# Side-chain swaps in a nanobody against YlxP-like protein

The target is YlxP-like protein, with the sequence: MFIGIARFTLFLNDQPHSLKEKRSIVTKVREALKNRMQVSAAEVGLQDAWQRAAIGVACVSSDKKVAEKMLDEARRLVESFPQVEITEEERDVDAW

The starting nanobody, numbered sequentially along its chain, is: EVQLVESGGGLVQAGGSLRLSCVASGISLGGHANAWYRQPPGNERDWVATITEVSTFYADSVKGRFTVSRDNAKNTLYLQMNSLEPEDTATYYCWDSKARIWGQGTLVTVSS

Folding the sequences together gives this model.
Amino acid sequence: MFIGIARFTLFLNDQPHSLKEKRSIVTKVREALKNRMQVSAAEVGLQDAWQRAAIGVACVSSDKKVAEKMLDEARRLVESFPQVEITEEERDVDAW
Amino acid sequence: EVQLVESGGGLVQAGGSLRLSCVASGISLGGHANAWYRQPPGNERDWVATITEVSTFYADSVKGRFTVSRDNAKNTLYLQMNSLEPEDTATYYCWDSKARIWGQGTLVTVSS
């Protein structure tokens, strides 16, 4: 089986006025990933930064190309949120 | 001169339907994500739907009633809105993720 993992580092374009506004934007992205994709998703870093966040995703598949496509689609879904911009992506798809 | 131009908004009775269009010029819509957003009067812009090359995604409040689609030959993004409710009243905007631009918006008013 193959395990796909990715970490998206986000910049919040729309200058949140508070950590509460930042958390609302990050929560919307995380919940979209969890509820609309077949992936596990969590905030994994930069919790104290006002304009940055890190979201991790994980998926499993019997096919390496399917796992890679799932990570690609996760990136596309994140990109459809204008309030965030992906500044860095780290990914790995390994046999396990 | 990259532009997105929405059209098809108007006044519609509750339970009715509308089809919105977003025509792109200066960019091609295919190969990346496009989205519809809406801004109710006095509120922030809220996500409605996203389309990629492989998938479509919907906000819970519109799932089952709205359908997003894309016609690459016409370079046009669509939003079919059925079973409209007064809370669907908003200015609807299209978004292109590659160029990171908005259209000008089209107003939809749903009367009870």
């Amino acid at each position: 089986m193959f395990i796909g993992i990715a970490r998206f580092t986000l910049f919040l374009n729309d200058q949140p006025h508070s950590l509460k506004e930042k958390r609302s934007i990050v929560t919307k992205v995380r919940e979209a990933l969890k509820n609309r994709m077949q992936v596990s998703a969590a905030e994994v870093g930069l919790q104290d930064a006002w304009q940055r966040a890190a979201i991790g995703v994980a998926c499993v598949s019997s096919d390496k190309k399917v796992a890679e496509k799932m990570l690609d689609e996760a990136r596309r879904l994140v990109e459809s949120f204008p309030q965030v911009e992906i500044t860095e992506e780290e990914r790995d798809v390994d046999a396990w | 001169e990259v532009q997105l131009v929405e059209s098809g908004g108007g006044l519609v009775q509750a339970g009715g339907s509308l089809r919105l269009s977003c025509v792109a010029s200066g960019i091609s819509l295919g190969g990346h994500a496009n989205a519809w957003y809406r801004q109710p009067p006095g509120n922030e812009r809220d996500w409605v739907a996203t389309i990629t090359e492989v998938s479509t995604f919907y906000a819970d409040s519109v799932k089952g009633r709205f359908t997003v689609s894309r016609d690459n030959a016409k370079n046009t993004l669509y939003l079919q809105m059925n079973s409209l409710e007064p809370e669907d009243t908003a200015t609807y905007y299209c978004w292109d993720s590659k160029a990171r631009i908005w259209g000008q918006g089209t107003l939809v008013t749903v009367s009870s």

Every structure and every effect on binding described here comes from computation, not from experiment.

## Arg100 to Asn

The starting nanobody is our first reference, the design a variant has to beat. Its Arg100, in CDR3, hydrogen-bonds to the backbone of the target's Pro82 and Val84 and rests against Glu85. What is the predicted effect on binding of Arg100 to Asn?

A large reduction, and the variant has no reliable binding pose. Asparagine can donate hydrogen bonds, but it is short and neutral, and probably cannot reach the backbone that arginine engages.

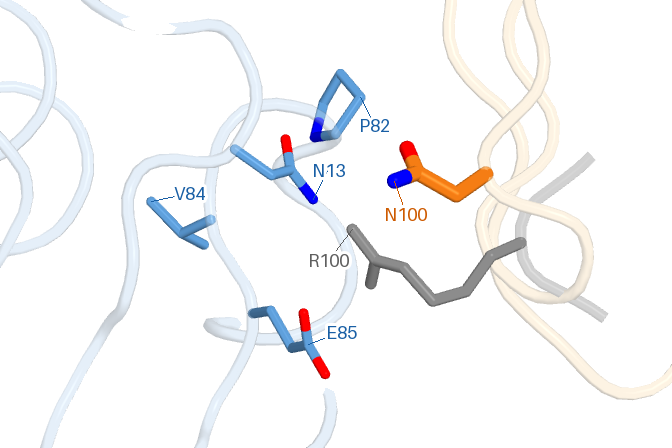
Arg100 to Asn near the target's Asn13, Pro82, Val84 and Glu85, with the old side chain in gray, the new one in orange and target residues in blue. In every panel, a dashed line is a polar contact in that particular model; a bond that most other predictions lack is treated as absent in the text.

## Arg100 to Ser

Now a small hydroxyl side chain replaces the arginine that reaches the target's Pro82, Val84 and Glu85. With Arg100 to Ser, is the binder expected to become less sticky?

Yes, far less sticky, with no trustworthy placement on the target. Serine is shorter still and likely leaves those backbone groups without a partner.

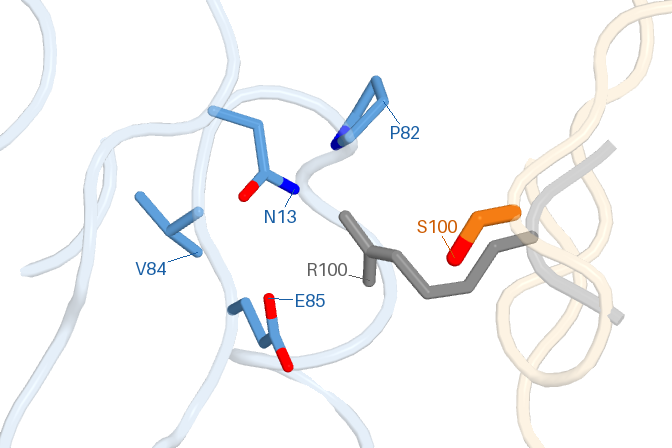
Arg100 to Ser, shown with the target's Asn13, Pro82, Val84 and Glu85.

## Thr52 to Asn with Arg100 to Ser

The binder's Thr52, in CDR2, hydrogen-bonds to the target's Glu73 and touches Arg76, both in a helix. Had Thr52 to Asn accompanied Arg100 to Ser, would the modelled binder hold on more firmly than the reference?

No, much less firmly, and its pose is uncertain. Ser100 does this on its own, so we learn only that Asn52 does not rescue it.

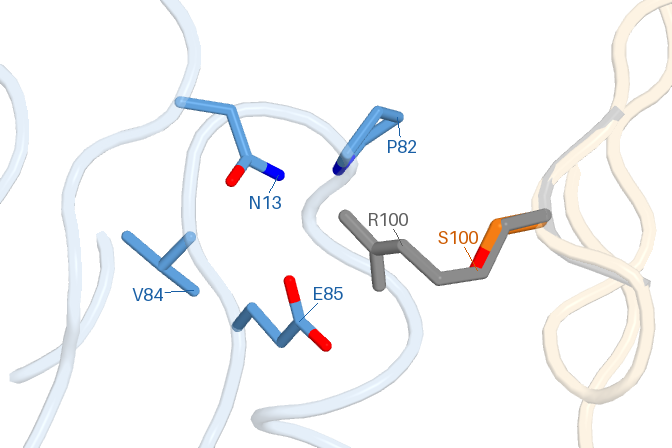
Arg100 to Ser, overlaid on the reference pose beside the target's Pro82, Val84 and Glu85.

## Arg100 to Leu

Part of arginine is a hydrocarbon stem, and the binder's Arg100 lies against the target's Glu85 as well as bonding to nearby backbone. What does the purely nonpolar swap Arg100 to Leu do to predicted binding?

It reduces it sharply, leaving no dependable complex. Leucine supplies bulk without side-chain donors or charge, which suggests that arginine's polar tip matters.

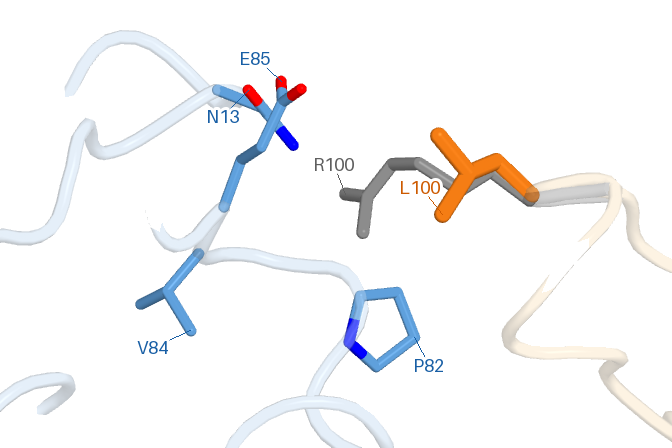
Arg100 to Leu, placed on the reference pose near the target's Pro82, Val84 and Glu85.

## Thr52 to Ser

The binder's Thr52 sits against the target's Glu73 and Arg76, bonding to the former. Thr52 to Ser keeps the hydroxyl and removes a methyl group. Does the binder become less sticky in the prediction?

No, it becomes stickier, and this variant is the new reference. Ser52 still touches Arg76 but gives up Glu73. Elsewhere, the backbones of the binder's Gly31 and Ala33 gain hydrogen bonds to the target's Arg76 and Glu79, respectively, and Val54 meets the target's Asp72. The smaller side chain may let CDR1 settle closer to the helix, repaying the lost bond.

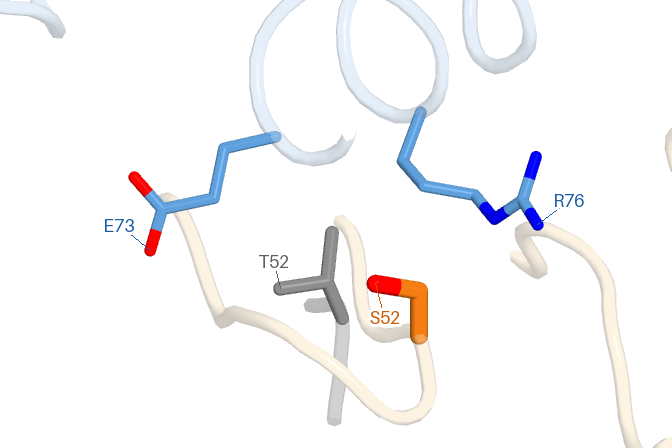
Thr52 to Ser beside the target's Glu73 and Arg76.

## Val54 to Glu with Phe57 to Tyr

In CDR2, Val54 leans on the target's Asp72 and Glu73, while Phe57 lies against Arg36, Met37 and Leu77. With Val54 to Glu and Phe57 to Tyr, would the computed grip be firmer?

No, less firm. Glu54 forms a salt bridge with the target's Arg76, and Tyr57 hydrogen-bonds to Glu73 but leaves Met37. Ser52 also bonds to Glu73. However, the new CDR1 backbone bonds disappear, as does the bond from the binder's Thr50 to the target's Ser80. The added polar contacts seem to cost a better overall fit, though neither swap can be singled out.

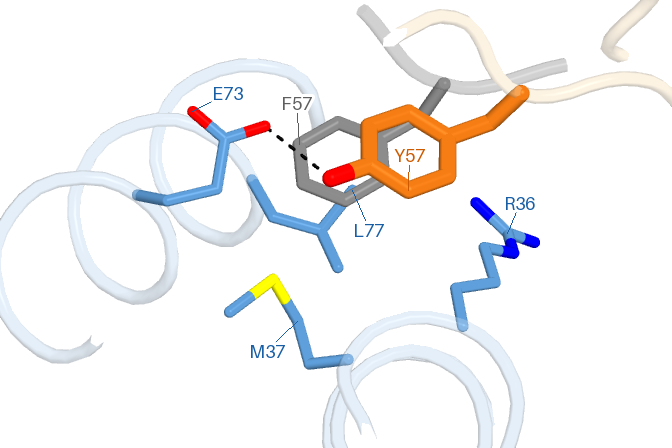
Phe57 to Tyr among the target's Arg36, Met37, Glu73 and Leu77.

## Ser97 to Tyr

In the reference, CDR3's Ser97 touches the target's Glu79 and hydrogen-bonds to it. What is the predicted outcome of Ser97 to Tyr?

A large reduction, with no convincing pose. Tyrosine carries its hydroxyl much farther out, so it may lose serine's bond without finding a substitute in these surroundings.

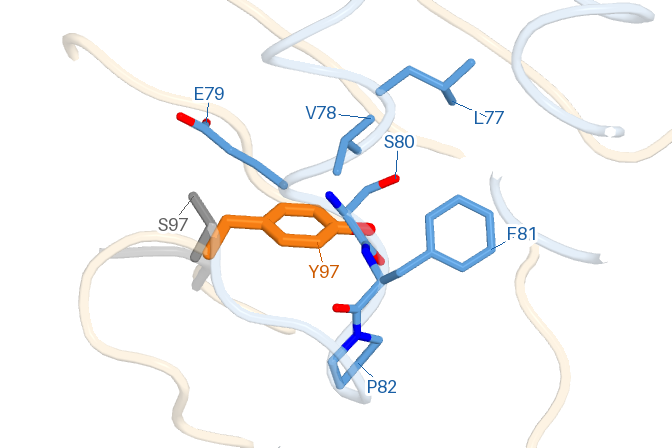
Ser97 to Tyr, overlaid on the reference pose along the target's Leu77 to Pro82.

## His32 to Tyr with Phe57 to Tyr

His32, in CDR1, only grazes the target's Arg76 and Glu79, whereas Phe57 rests on Arg36, Met37 and Leu77. With His32 to Tyr and Phe57 to Tyr, should we expect a less sticky binder?

Yes, far less sticky in the prediction, and it cannot be positioned reliably. Tyr57 allowed a defined complex earlier, so some suspicion falls on Tyr32, which sits between the CDR1 residues that bond to the target. Neither swap is tested alone.

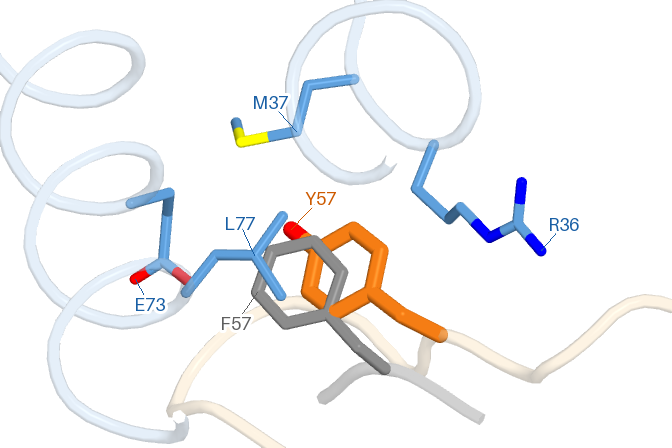
Phe57 to Tyr, drawn with the target's Arg36, Met37, Glu73 and Leu77.

## Val54 to Asp

The binder's Val54 touches the target's Asp72 and Glu73, with Lys69 farther along the same helix. Would Val54 to Asp give a firmer modelled hold?

No, a much weaker one. Asp54 makes a salt bridge with Lys69, and both its backbone and Ser52 bond to Glu73, but its negative charge also sits close to that glutamate. The CDR1 backbone bonds are lost again, along with Ser55's contact with Glu73. Repulsion and a shifted fit probably outweigh the salt bridge.

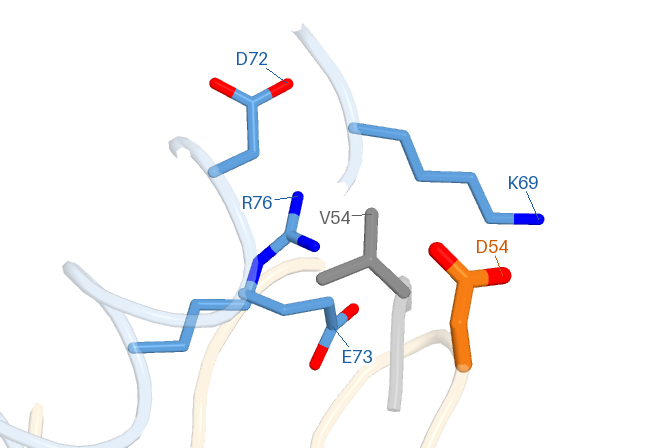
Val54 to Asp near the target's Lys69, Asp72, Glu73 and Arg76.

## Ala35 to Tyr

Ala35, at the end of CDR1, just brushes the target's Ser80. How does predicted binding respond to Ala35 to Tyr?

It falls steeply, and no clear pose emerges. A light contact may mean some spare room, but probably not enough for an aromatic ring.

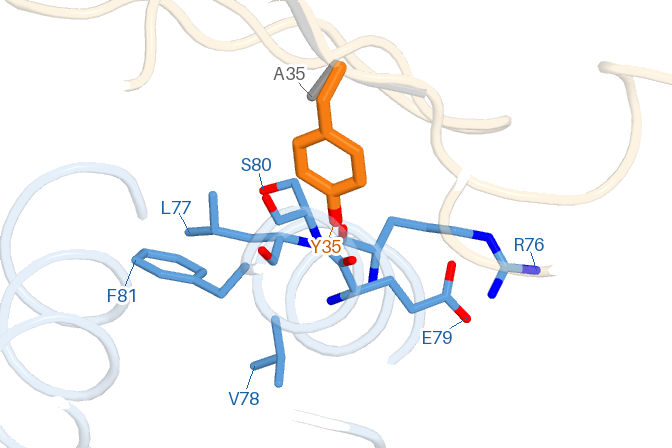
Ala35 to Tyr, set on the reference pose facing the target's Arg76 to Phe81.

## Arg100 to Thr

The binder's Arg100 still bonds to the backbone of the target's Pro82 and Val84. With Arg100 to Thr, which offers a hydroxyl and a methyl, does the modelled binder become less sticky?

Yes, much less, and its placement is unresolved. Like serine, threonine presumably cannot span the distance.

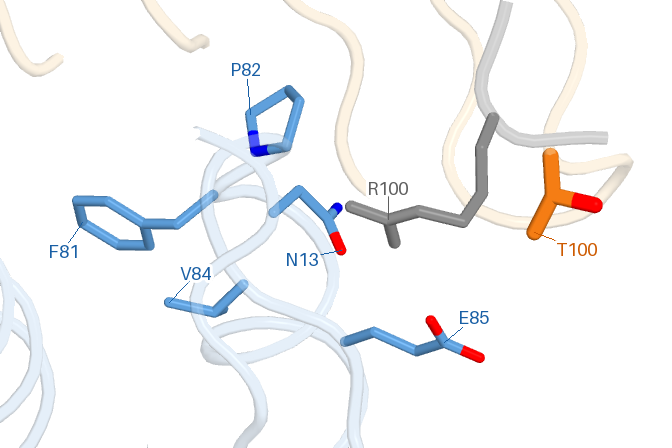
Arg100 to Thr near the target's Phe81, Pro82, Val84 and Glu85.

## Phe57 to Leu with Trp95 to Tyr

The binder's Phe57 covers the target's Arg36, Met37 and Leu77, and Trp95, in CDR3, lies over Ser80 and Pro82. Had we made Phe57 to Leu and Trp95 to Tyr, would the predicted hold be firmer?

No, far looser, with no credible arrangement of the complex. Both swaps shrink an aromatic side chain, plausibly loosening two patches at once. We cannot divide the cost between them.

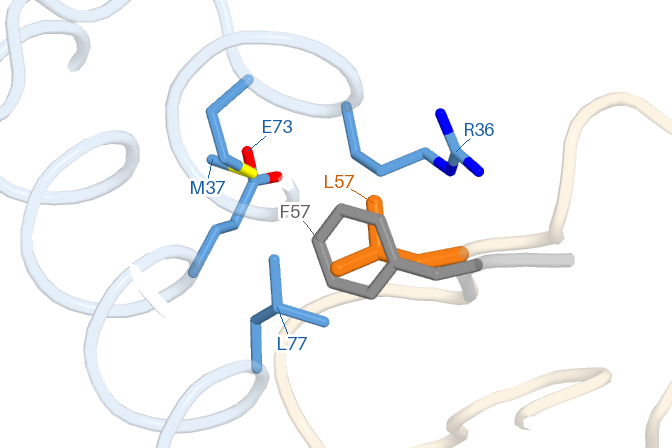
Phe57 to Leu beside the target's Arg36, Met37, Glu73 and Leu77.

## Gly31 to Asp

Gly31, in CDR1, hydrogen-bonds through its backbone to the target's Arg76. What is the computed outcome of Gly31 to Asp?

An improvement, so Asp31 joins Ser52 in the reference. The backbone bond persists and no new contact appears, which leaves the gain unexplained by contacts. Aspartate might stiffen the loop or attract Arg76 from a distance, but both are guesses.

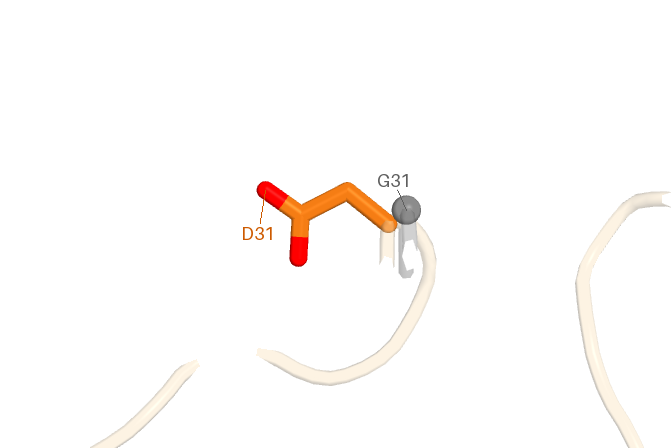
Gly31 to Asp, with no target residue close enough to be drawn.

## Ser97 to Tyr on the Asp31 reference

The binder's Ser97 still bonds to the target's Glu79. Now that Asp31 is present, does Ser97 to Tyr make the binder less sticky in the prediction?

Yes, far less sticky, again without a reliable pose. Asp31 apparently does not help the ring find a place.

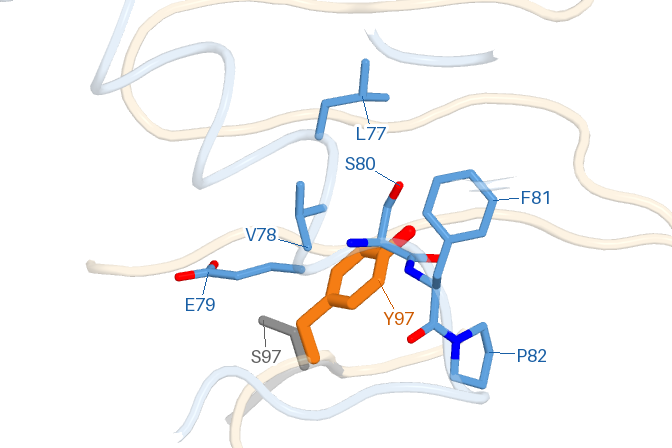
Ser97 to Tyr, superimposed on the reference pose near the target's Glu79, Ser80 and Pro82.

## Val54 to Asp with Phe57 to Tyr

The binder's Val54 contacts the target's Asp72 and Glu73, and Phe57 contacts Arg36, Met37 and Leu77. Would Val54 to Asp together with Phe57 to Tyr tighten the computed grip?

No, it loosens. Asp54 again pairs with the target's Lys69, while Tyr57 keeps the ring's contacts and bonds to Glu73, as does Ser52. Yet the binder's Asp54 and Glu53 both crowd Glu73 with negative charge, Ser55 pulls away from it, and Ser97 loses its bond to Glu79. Repulsion is a likely contributor. The drop is milder than with Asp54 alone, but the reference has changed too, so we cannot credit Tyr57.

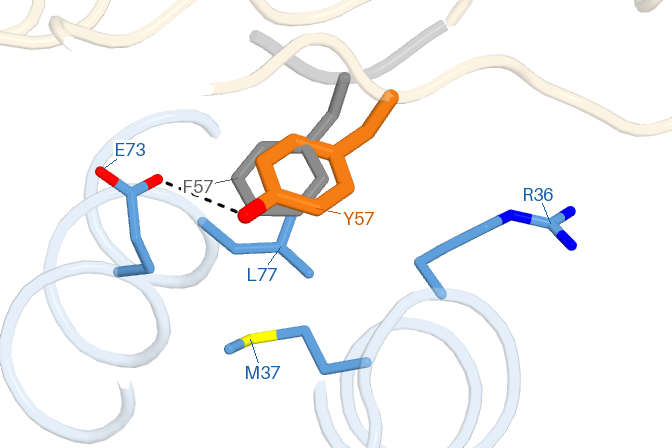
Phe57 to Tyr with the target's Arg36, Met37, Glu73 and Leu77 around it.

## Val54 to Ile with Ser97 to Tyr

Val54 to Ile enlarges the binder's side chain against the target's Asp72 and Glu73, and Ser97 to Tyr replaces the serine bonded to Glu79. What happens to predicted binding?

It drops greatly, and the pose is in doubt. Tyr97 alone does the same, so this says little about isoleucine except that it offers no rescue.

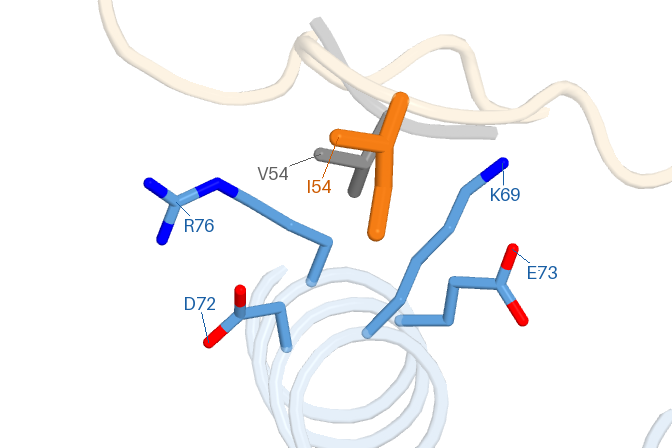
Val54 to Ile, overlaid on the reference pose by the target's Lys69, Asp72, Glu73 and Arg76.

## Ala35 to Val with Ser97 to Tyr

The binder's Ala35 makes only glancing contact with the target's Ser80, and Ser97 bonds to Glu79. With Ala35 to Val and Ser97 to Tyr, is the binder expected to become less sticky?

No, it becomes stickier, and both swaps enter the reference. Val35 sits snugly against Ser80, while Tyr97 lies along Glu79 and hydrogen-bonds to the backbone of the target's Ile86, in a strand. The binder's Ala33 shifts its packing from Arg76 to Glu79, Phe57 gains Glu73, and Trp95 leaves Ser80.

Tyr97 alone fares badly on the same reference, so Val35 makes the difference in its presence. Perhaps valine fills a small gap and adjusts the pose enough for tyrosine to reach the strand. Val35 by itself is untested.

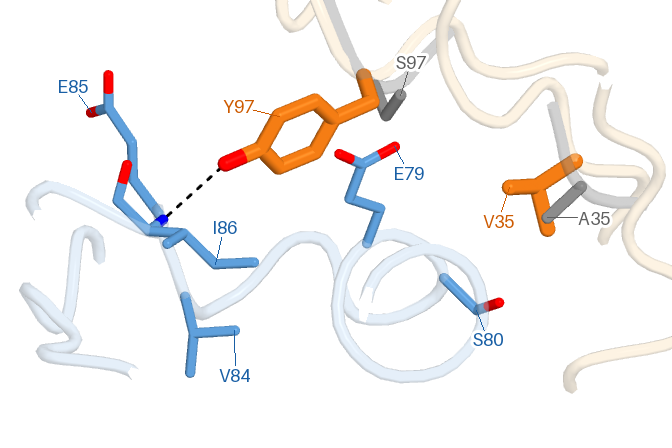
Ser97 to Tyr and Ala35 to Val with the target's Glu79, Ser80, Val84, Glu85 and Ile86.

## Arg100 to Ile

Tyr97 now engages the same target strand as Arg100, which bonds to the backbone of Pro82 and Val84. With that support, would Arg100 to Ile give a firmer predicted hold?

No, a far weaker one, with no settled pose. Isoleucine's side chain cannot hydrogen-bond, and Tyr97 seemingly cannot compensate.

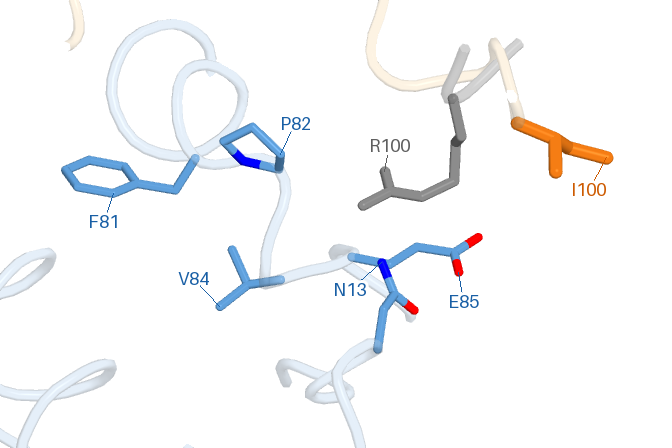
Arg100 to Ile, placed on the reference pose beside the target's Phe81, Pro82, Val84 and Glu85.

## Arg100 to Tyr

Tyrosine has both length and a donor to offer where the binder's Arg100 meets the target's Pro82, Val84 and Glu85. What is the modelled outcome of Arg100 to Tyr?

A large reduction, and the complex is again ill defined. A rigid ring with one hydroxyl probably cannot imitate arginine's flexible reach, multiple donors and positive charge.

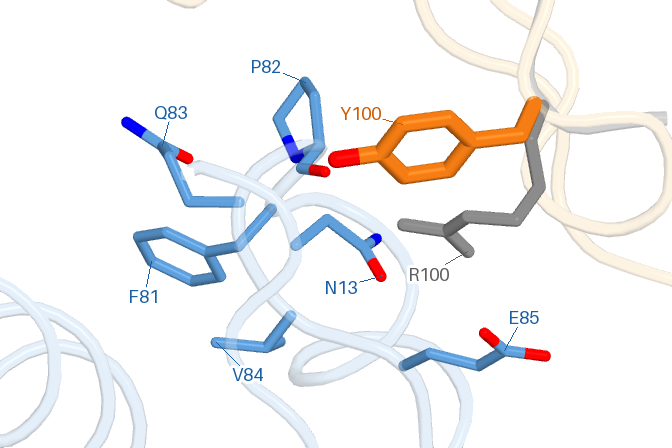
Arg100 to Tyr, overlaid on the reference pose along the target's Phe81 to Glu85.

## What this target wants from a binder

The best design carries Gly31 to Asp, Ala35 to Val, Thr52 to Ser and Ser97 to Tyr. It is predicted to bind far better than the start, with a confidently modelled interface.

Its sequence is: EVQLVESGGGLVQAGGSLRLSCVASGISLGDHANVWYRQPPGNERDWVATISEVSTFYADSVKGRFTVSRDNAKNTLYLQMNSLEPEDTATYYCWDYKARIWGQGTLVTVSS

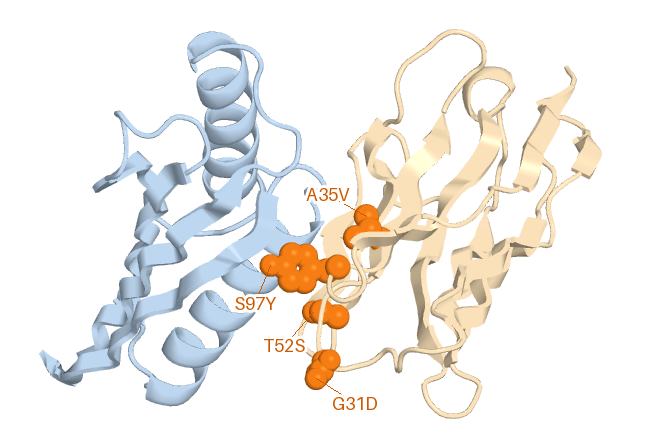
The final complex, with the target in pale blue, the binder in pale orange and side chains that differ from the start as orange spheres.

Above all, the predictions favor arginine at binder position 100, bonding to the backbone of the target's Pro82 and Val84. Every replacement tried, whether polar, aliphatic or aromatic, is heavily penalized. The binder's Tyr37, Trp95 and Trp102 surround Pro82, while Tyr37 and Thr50 hydrogen-bond to the target's Ser80.

Along the target's helix, the predictions favor a close fit: small Ser52 against Arg76, neutral Val54 against Asp72 and Glu73, and backbone bonds from Asp31 and Ala33 to Arg76 and Glu79. Valine at 35 and tyrosine at 97 are favored as a pair. The binder's Phe57 covers the target's Met37 and Leu77, and no variant that changes it comes out ahead. The binder's Glu53 and Asp60 form salt bridges with the target's Arg76 and Arg36, respectively, though neither is tested by a swap.

The predictions argue against an acid at binder position 54, a large ring at 35, Tyr97 without Val35, and shrinking Phe57 and Trp95 together. On this target, a new salt bridge or hydrogen bond is not expected to help if it unsettles the fit around it.